# Design review: a minibinder for the TRM112-like protein

A methionine on a helix near the target's N-terminus was the most distinctive residue of this site, offering a flexible nonpolar side chain among leucines and lysines. The target was the multifunctional methyltransferase subunit TRM112-like protein from Protostomia, and the binder was a 78-residue helical minibinder.

Target sequence: MKLLSHNMLTSNMIKGVKDGYPLGLIVKNFKSNELDYDESLIKKLIPKLCWKTFISASKCIKPETGLPEELPKDYENNESFLKMAYKYLINVEIVDGEMKCPQTGHVFPIENGIPNMLINKDKE

Starting design: QKRARLAILFGEFFSRLIELLDSDGSDEKFEELLEAVGPGFREFFREVFERLRRKARSGSPSPEEIEAAADEVMRSAF

A model of the two together, with the target as the first chain:
Amino acid sequence: MKLLSHNMLTSNMIKGVKDGYPLGLIVKNFKSNELDYDESLIKKLIPKLCWKTFISASKCIKPETGLPEELPKDYENNESFLKMAYKYLINVEIVDGEMKCPQTGHVFPIENGIPNMLINKDKE
Amino acid sequence: QKRARLAILFGEFFSRLIELLDSDGSDEKFEELLEAVGPGFREFFREVFERLRRKARSGSPSPEEIEAAADEVMRSAF
């Protein structure tokens, strides 16, 4: 599971959950993929992120990432920033861990890079 | 070259989207699926769903069709 996925996922599908974001995160192990840097992609993704959630999640991987706590205003012209954001958002992959609903404490295990997001799905 | 593929990056959502398109593809069920998506990405997935639904009226979209639809949305106005 990538940190991009963590940033976009909520537990709002759980009955009675209104504030299922951000999901709690525990990383048991991770790997780094060797995807080529794509400046166009990262520039389009960053404005859509909850930056605070991404930074908090990245600290579960490494306490000191080099990424600032707040999104810099002129980040589009900062190649080293864009490359570091791409590394943690795209190239880092969580292999084993868990996510947790912040309202109910429901646990979504991450196994072999795949989060299990199956919950009270209506059988139709 | 090892490129990031949008169908893989968003694989969790697209797997659910394929299941929805295989069942009945209703707008109501799609909007329920979007509750699992953070607000910053909902418009991206709505546009991808719309393109895939138009094309995949007779079957499930292939991984290549999903990637093409996602690329088109990402380039145009994401």

Nothing was measured: every structure and outcome here was computed.

At the start, binder F10, F41 and F45 gathered around that methionine, target M8, while the backbone of binder E35, A36 and G38 hydrogen-bonded to target T10 or M8. Binder K2 paired with the backbone of target D36, and binder M74 and F78 rested against target K44 and K48. Binder E12 and R16 reached target P115 and M117. At each step a script made one or more swaps in the template, meaning the best design so far.

## 1. G38R+F41W+F78L

Against the starting template, G38R+F41W+F78L was predicted to give a better binder. Binder G38, in a loop, had offered only a backbone hydrogen bond to target M8. Arginine kept it, added hydrogen bonds to target N7 and the K48 backbone, and lay against M8, Y21 and C50. Its long nonpolar stem and hydrogen-donating tip plausibly suited this mixed surface.

In helix 4, binder W41 retained target L4, M8 and K48 but gave up L49, while binder L78 met K48 as phenylalanine had. The contacts pointed to the arginine, though no swap was isolated. All three entered the template.

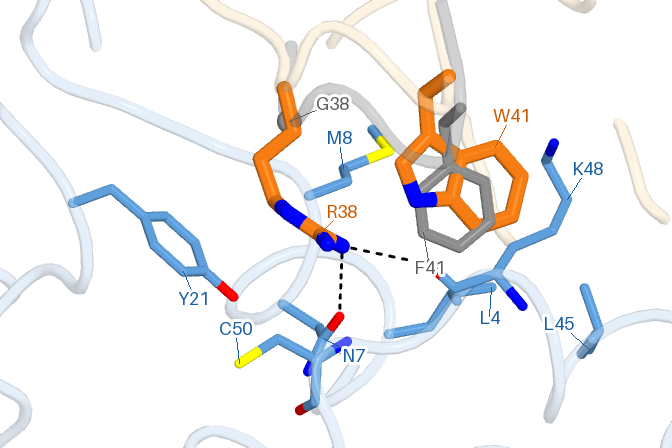
G38R and F41W near target L4, N7, M8, Y21 and K48, with old side chains gray, new ones orange and target residues blue. The close-ups each come from a single predicted structure, whose polar contacts are dashed; the text goes by what most predictions agree on, which may be fewer bonds.

## 2. E35L

My reading of the prediction was that E35L left binding unchanged. In binder helix 3, both residues leaned on target M13 and bonded to T10 through their backbone, which does not call for a particular side chain. Binder R38 lost touch with target C50 at no evident cost. The template stayed as it was.

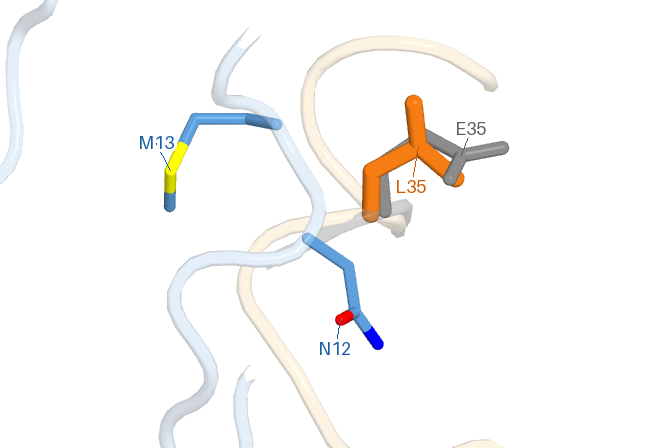
E35L beside target N12 and M13.

## 3. Q1R+R38W+L78T

As modelled, Q1R+R38W+L78T was a loss for binding. Binder W38 kept the backbone bond to target M8 and covered Y21, L49 and C50, but lacked arginine's hydrogen bonds to target N7 and K48. Nonpolar bulk may have been a poor replacement for them. However, the smaller binder T78 also let go of target K48, so the cause was uncertain. The first binder residue only grazed target D36 either way. The swaps were dropped.

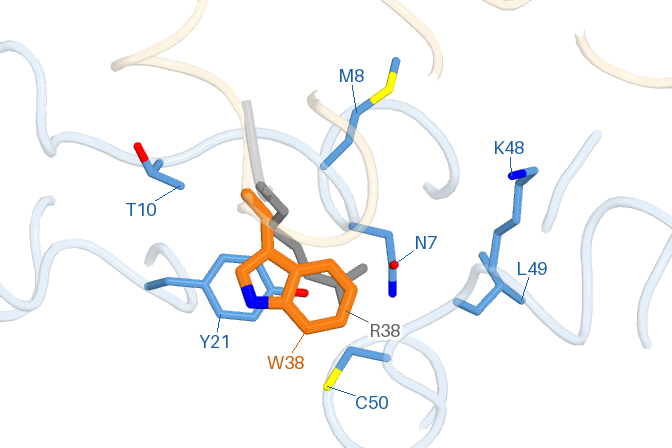
R38W among target N7, M8, Y21, K48, L49 and C50.

## 4. R3Q+L9Y+E32K

With R3Q+L9Y+E32K, predicted binding held steady. Binder L9, in helix 1, had touched target K2, L4 and I90 and made a backbone bond to S5. Tyrosine kept only target K2 but added a hydrogen bond to it, perhaps an even trade. Binder K32 gave up glutamate's salt bridge to target K123, and binder position 3 remained at the fringe of target L35. The template was retained.

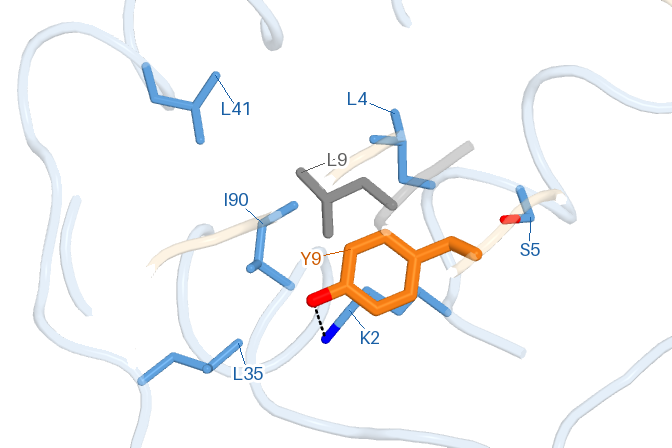
L9Y near target K2, L4, S5 and I90.

## 5. R16D+E32R+V37A

With R16D+E32R+V37A in place, the target was expected to be engaged less well than by the template. Binder R16, in helix 2, had brushed target M117 and L118, whereas the short, acidic aspartate made no lasting contact. E32R removed the bridge to target K123, and V37A lost a faint contact with target L9. Any of these could have contributed, and none was kept.

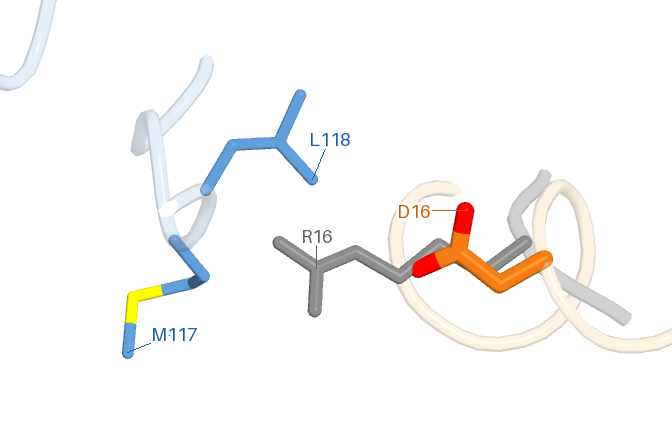
R16D with target M117 and L118.

## 6. E32R+R38E+R75K

The computed consequence of E32R+R38E+R75K was weakened binding. Binder E38 held on to target M8 and Y21 but lost C50 and the hydrogen bonds to N7 and K48. Glutamate cannot donate to a backbone carbonyl as arginine can, a likely part of the explanation. The bridge from binder position 32 to target K123 also went, while binder K75 skimmed target K44 as arginine had. The template stood.

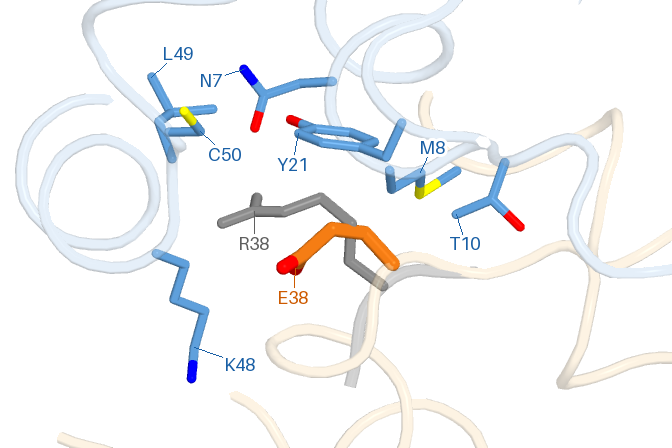
R38E among target N7, M8, Y21, K48 and C50.

## 7. E35R+A36V+M74T

Against the template, E35R+A36V+M74T was predicted to leave the binder about as good. Both helix 3 positions preserved their backbone bonds to target T10, and the larger binder V36 reached target M13 and M117. In helix 5, binder T74 drew back from target K44. These changes either offset one another or mattered little, and they were not adopted.

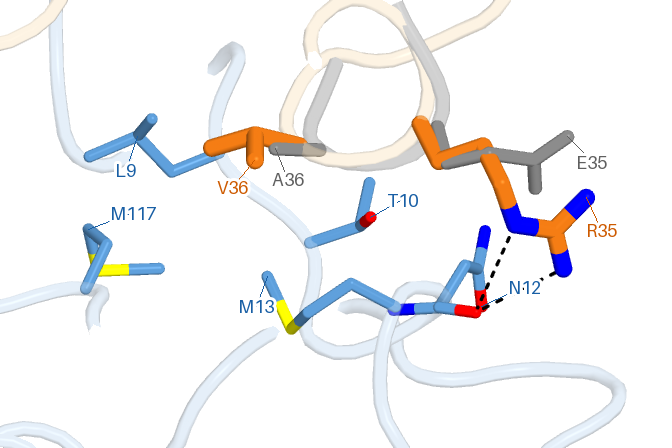
A36V and E35R near target T10, N12, M13 and M117.

## 8. L9M+F10V+V37I

Going by the prediction, L9M+F10V+V37I left binding where it was. Binder M9 reproduced leucine's contacts with target K2, L4, S5 and I90. Binder V10 stayed on target M8 while exchanging L4 for S5, and binder I37 remained in light contact with the same stretch as valine. The patch seemed to accept different nonpolar shapes. The template did not change.

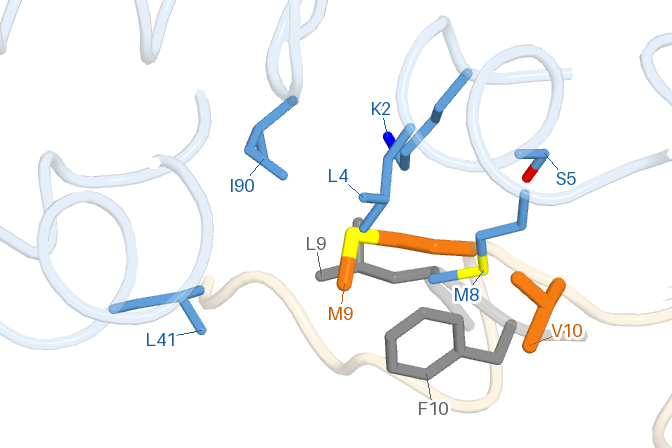
L9M and F10V near target K2, L4, S5, M8 and I90.

## 9. E32K

As I read the model, E32K was a non-event for binding. The salt bridge from binder helix 3 to target K123 gave way to a glancing contact with target M13. Because this charge reversal came alone, it suggested that the bridge was dispensable, and that the losses in steps 5 and 6 probably came from other positions. The swap was not kept.

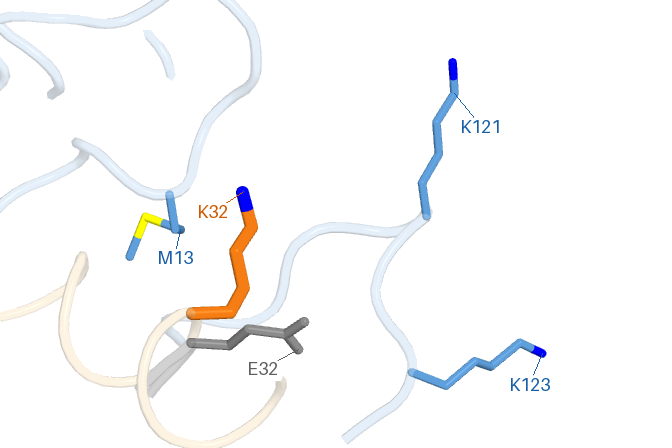
E32K with target M13, K121 and K123.

## 10. L6F

With L6F, computed binding stayed level. The larger ring in binder helix 1 settled against target L41, which leucine had scarcely reached. Meanwhile binder L9 lost target L4 and binder M74 lost target K44, so contact may simply have been redistributed. The template kept its leucine.

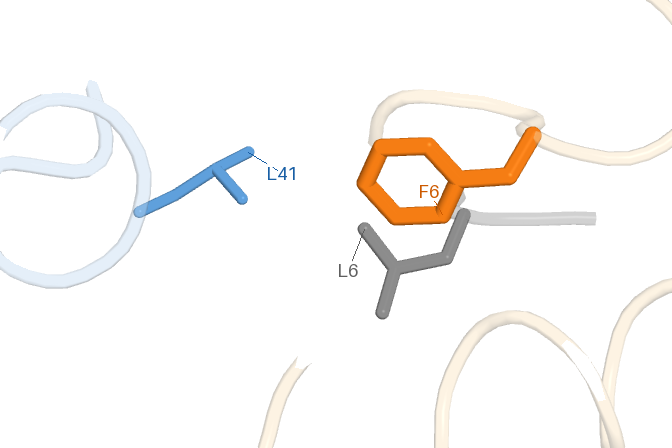
L6F beside target L41.

## 11. E12L

With E12L in place, the target was predicted to be engaged better than by the template. In binder helix 2, glutamate had lain against target P115, and leucine lay against N116 instead. A carboxylate without a charged partner is costly to shield from water, so a nonpolar residue may have suited this loop better.

Distant contacts changed too. Binder R75 gained a salt bridge to target D38 and a backbone hydrogen bond to K44, while binder K2 loosened from target L35 and D36 and binder F10 left target L4. The benefit may therefore have been partly indirect. E12L joined the template.

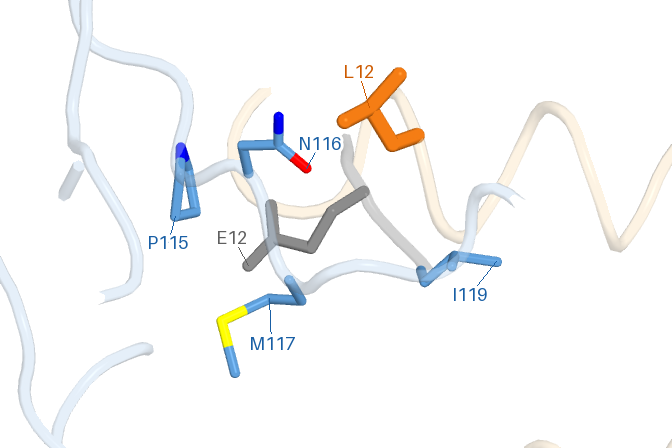
E12L near target P115, N116, M117 and I119.

## 12. R5F+S15T+V37I

The predicted result of R5F+S15T+V37I was weaker binding. Binder F5, in the opening loop, pressed against target K2 and I90, where arginine had only grazed K2. Binder position 15 stayed out of contact, and binder I37 added a faint touch on target L9. The contacts did not explain the loss, and the swaps were discarded.

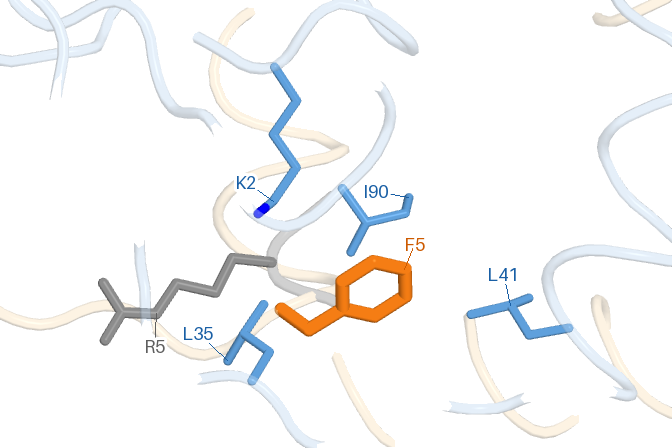
R5F near target K2, L35, L41 and I90.

## 13. L9V+L12E+R38A

Compared with the template, L9V+L12E+R38A was predicted to make a poorer binder. Binder A38 kept the backbone bond to target M8 but could not supply arginine's hydrogen bonds to N7 and K48. L12E undid step 11, returning from target N116 to P115. Although binder V9 picked up target L4 and S5, the binder shifted on the site and its L78 left target K48. Earlier steps made positions 12 and 38 the likelier causes. Nothing was carried forward.

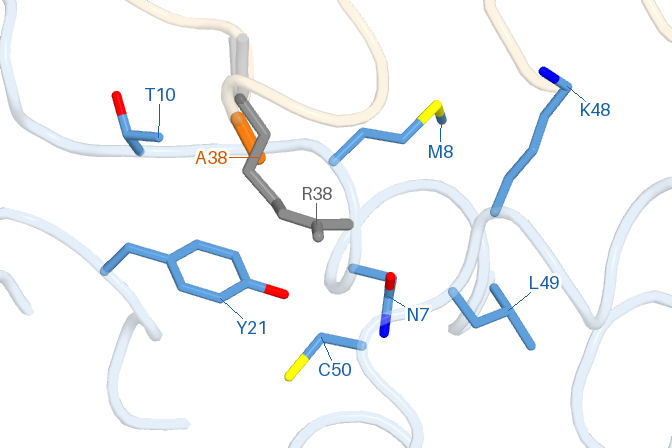
R38A among target N7, M8, Y21 and K48.

## 14. R3Q+R5D+L6M

I took the prediction to mean that R3Q+R5D+L6M weakened binding. Binder positions 3 and 6 had no stable partner before or after, and position 5 remained only just within reach of target K2. Far along the chain, binder R75 lost its salt bridge to target D38. That may have mattered, but the local contacts offered no explanation. The template was retained.

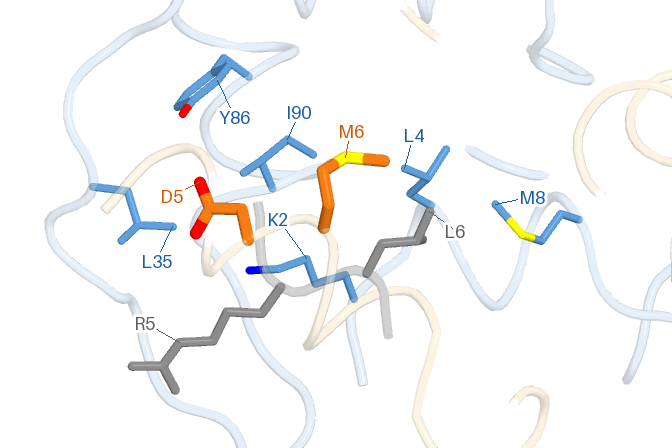
R5D and L6M with target K2, L4, L35, Y86 and I90.

## 15. I8R+E19R+E32Q

As computed, I8R+E19R+E32Q was a large gain for binding. None of these positions, in binder helices 1, 2 and 3, held a lasting target contact before or after. Elsewhere, binder K2 recovered target L35 and its backbone pairing with D36, and binder L9 regained target I90. Binder L12 lost target N116, and binder G40 lost a backbone bond to target K48.

These exchanges did not account for so large an effect. The swaps made the binder more positive and might have altered its helices or its seating, although adding positive charge through E32K alone had done little. All three entered the template, with no way to divide the credit.

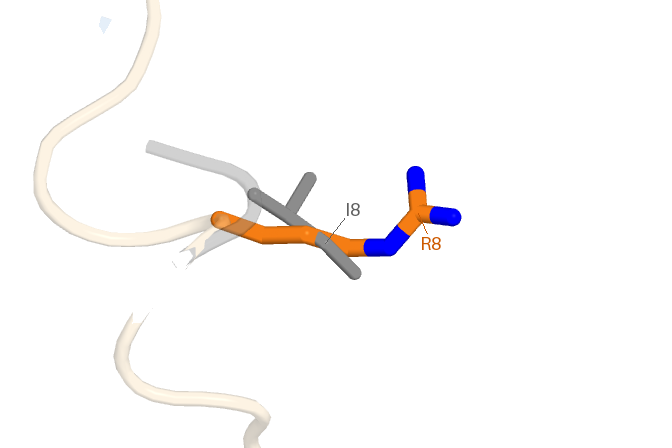
I8R on the binder, with no target residue near enough to draw.

## 16. S23R+E35N+A36S

With S23R+E35N+A36S, predicted binding weakened sharply. Binder loop position 23 stayed clear of the target, and binder N35 and S36 maintained the backbone bonding to target T10, which S36 even extended. The contacts left the drop unexplained. Asparagine and serine favor helices less than glutamate and alanine do, so together they may have unsettled the end of helix 3. The template stood.

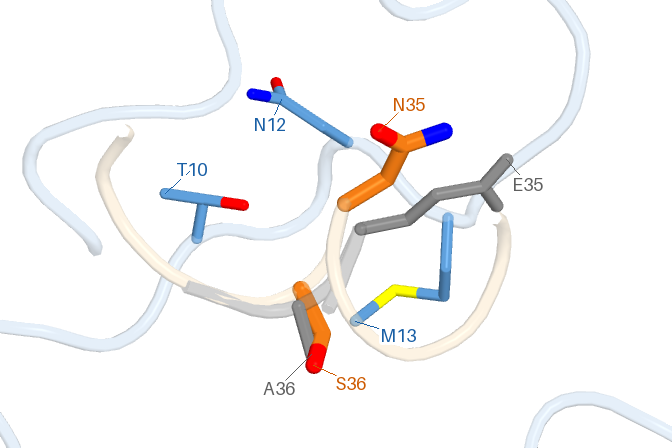
A36S and E35N near target T10, N12 and M13.

## 17. A36S

With A36S alone, the modelled target was engaged about as well as by the template. Binder S36 preserved the backbone pairing with target T10, though binder L9 slipped off target K2. The preceding loss thus seemed to require S23R, E35N or a combination of swaps. The template kept alanine.

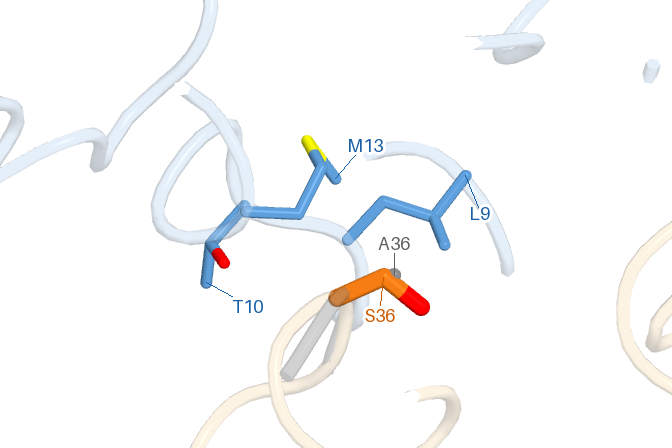
A36S beside target L9, T10 and M13.

## 18. L9I+F10Q+A36G

The expected consequence of L9I+F10Q+A36G was greatly weakened binding. Binder Q10 traded nonpolar contact with target L4 and M8 for a hydrogen bond to S5, and binder I9 retained only target K2. Binder G36 still paired with target T10, but the whole binder moved, taking its K2 off target D36 and its F13 off target M8.

Since valine had been tolerated at binder position 10, polarity was a likelier problem than loss of the ring. Isoleucine's branching and glycine's flexibility could also have contributed. The swaps were dropped.

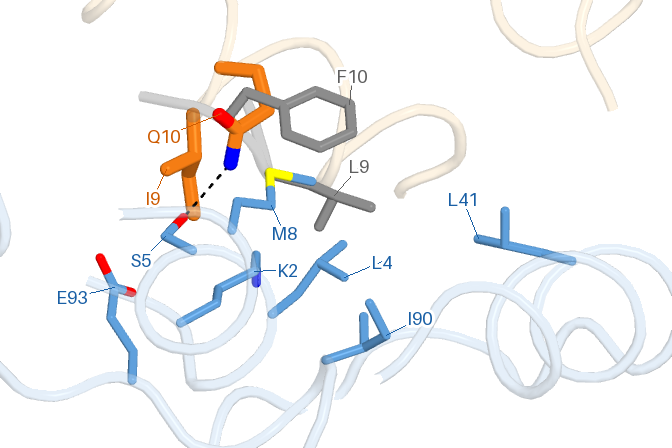
L9I and F10Q near target K2, L4, S5, M8 and I90.

## 19. R16I

Against the template, R16I was predicted to leave a far poorer binder. Isoleucine lost arginine's light contacts with target M117 and L118. Binder V37 also left target M8, while binder F13 gained target L9. Such modest changes hardly explained the size of the loss, but alongside step 5 they suggested that arginine's reach or charge mattered here. The template kept R16.

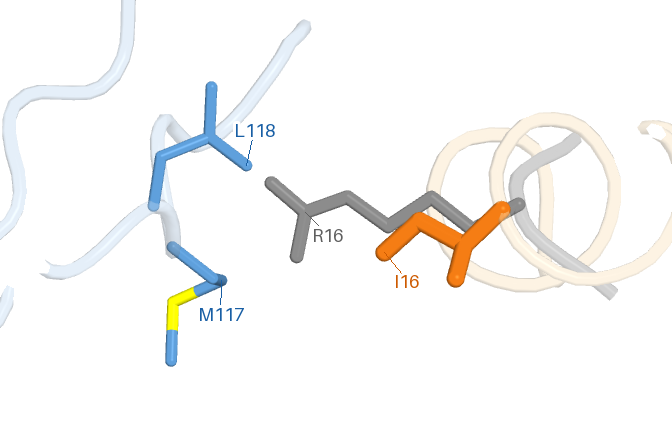
R16I with target M117 and L118.

## The resulting design

The best design came from step 15 and was predicted to bind far better than the start, with a confidently modelled interface. It carried I8R+E12L+E19R+E32Q+G38R+F41W+F78L.

Final design: QKRARLARLFGLFFSRLIRLLDSDGSDEKFEQLLEAVRPGWREFFREVFERLRRKARSGSPSPEEIEAAADEVMRSAL

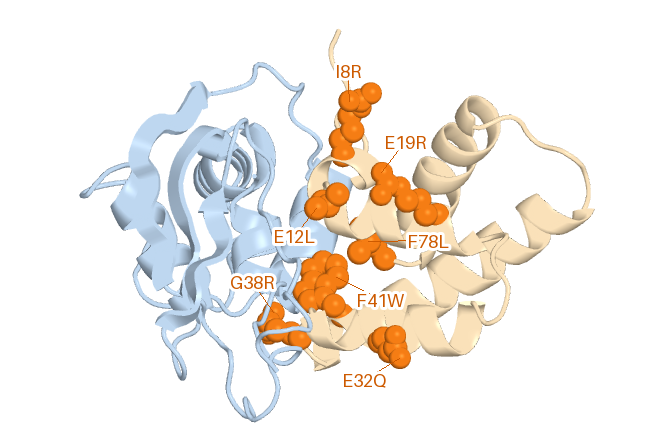
The final complex, with the target pale blue, the binder pale orange and side chains that differ from the start as orange spheres.

## What this target wanted

The predictions favored a nonpolar enclosure for target M8, formed by binder F10, F13, V37, W41 and F45, with binder L9 extending it toward target L4 and I90. Beside it they favored arginine at binder position 38, bonding to target N7 and the K48 backbone. Every design that replaced it fared worse, though always with other swaps present.

Single swaps supported leucine over glutamate at binder position 12, and arginine over isoleucine at 16. The trio of binder R8, R19 and Q32 was strongly favored despite making no direct contact. At the edges, binder K2 held the backbone of target D36, binder R75 bridged to target D38, and binder L78 rested on target K44, L45 and K48. Binder positions 35 and 36 held target T10 through their backbone and accepted several side chains.

The predictions argued against replacing binder R16 or R38 and, less certainly, against a polar residue at position 10 or weak helix formers at both 35 and 36. Extra aromatic contact from binder positions 5 or 6 brought no predicted gain, and the salt bridge to target K123 appeared expendable.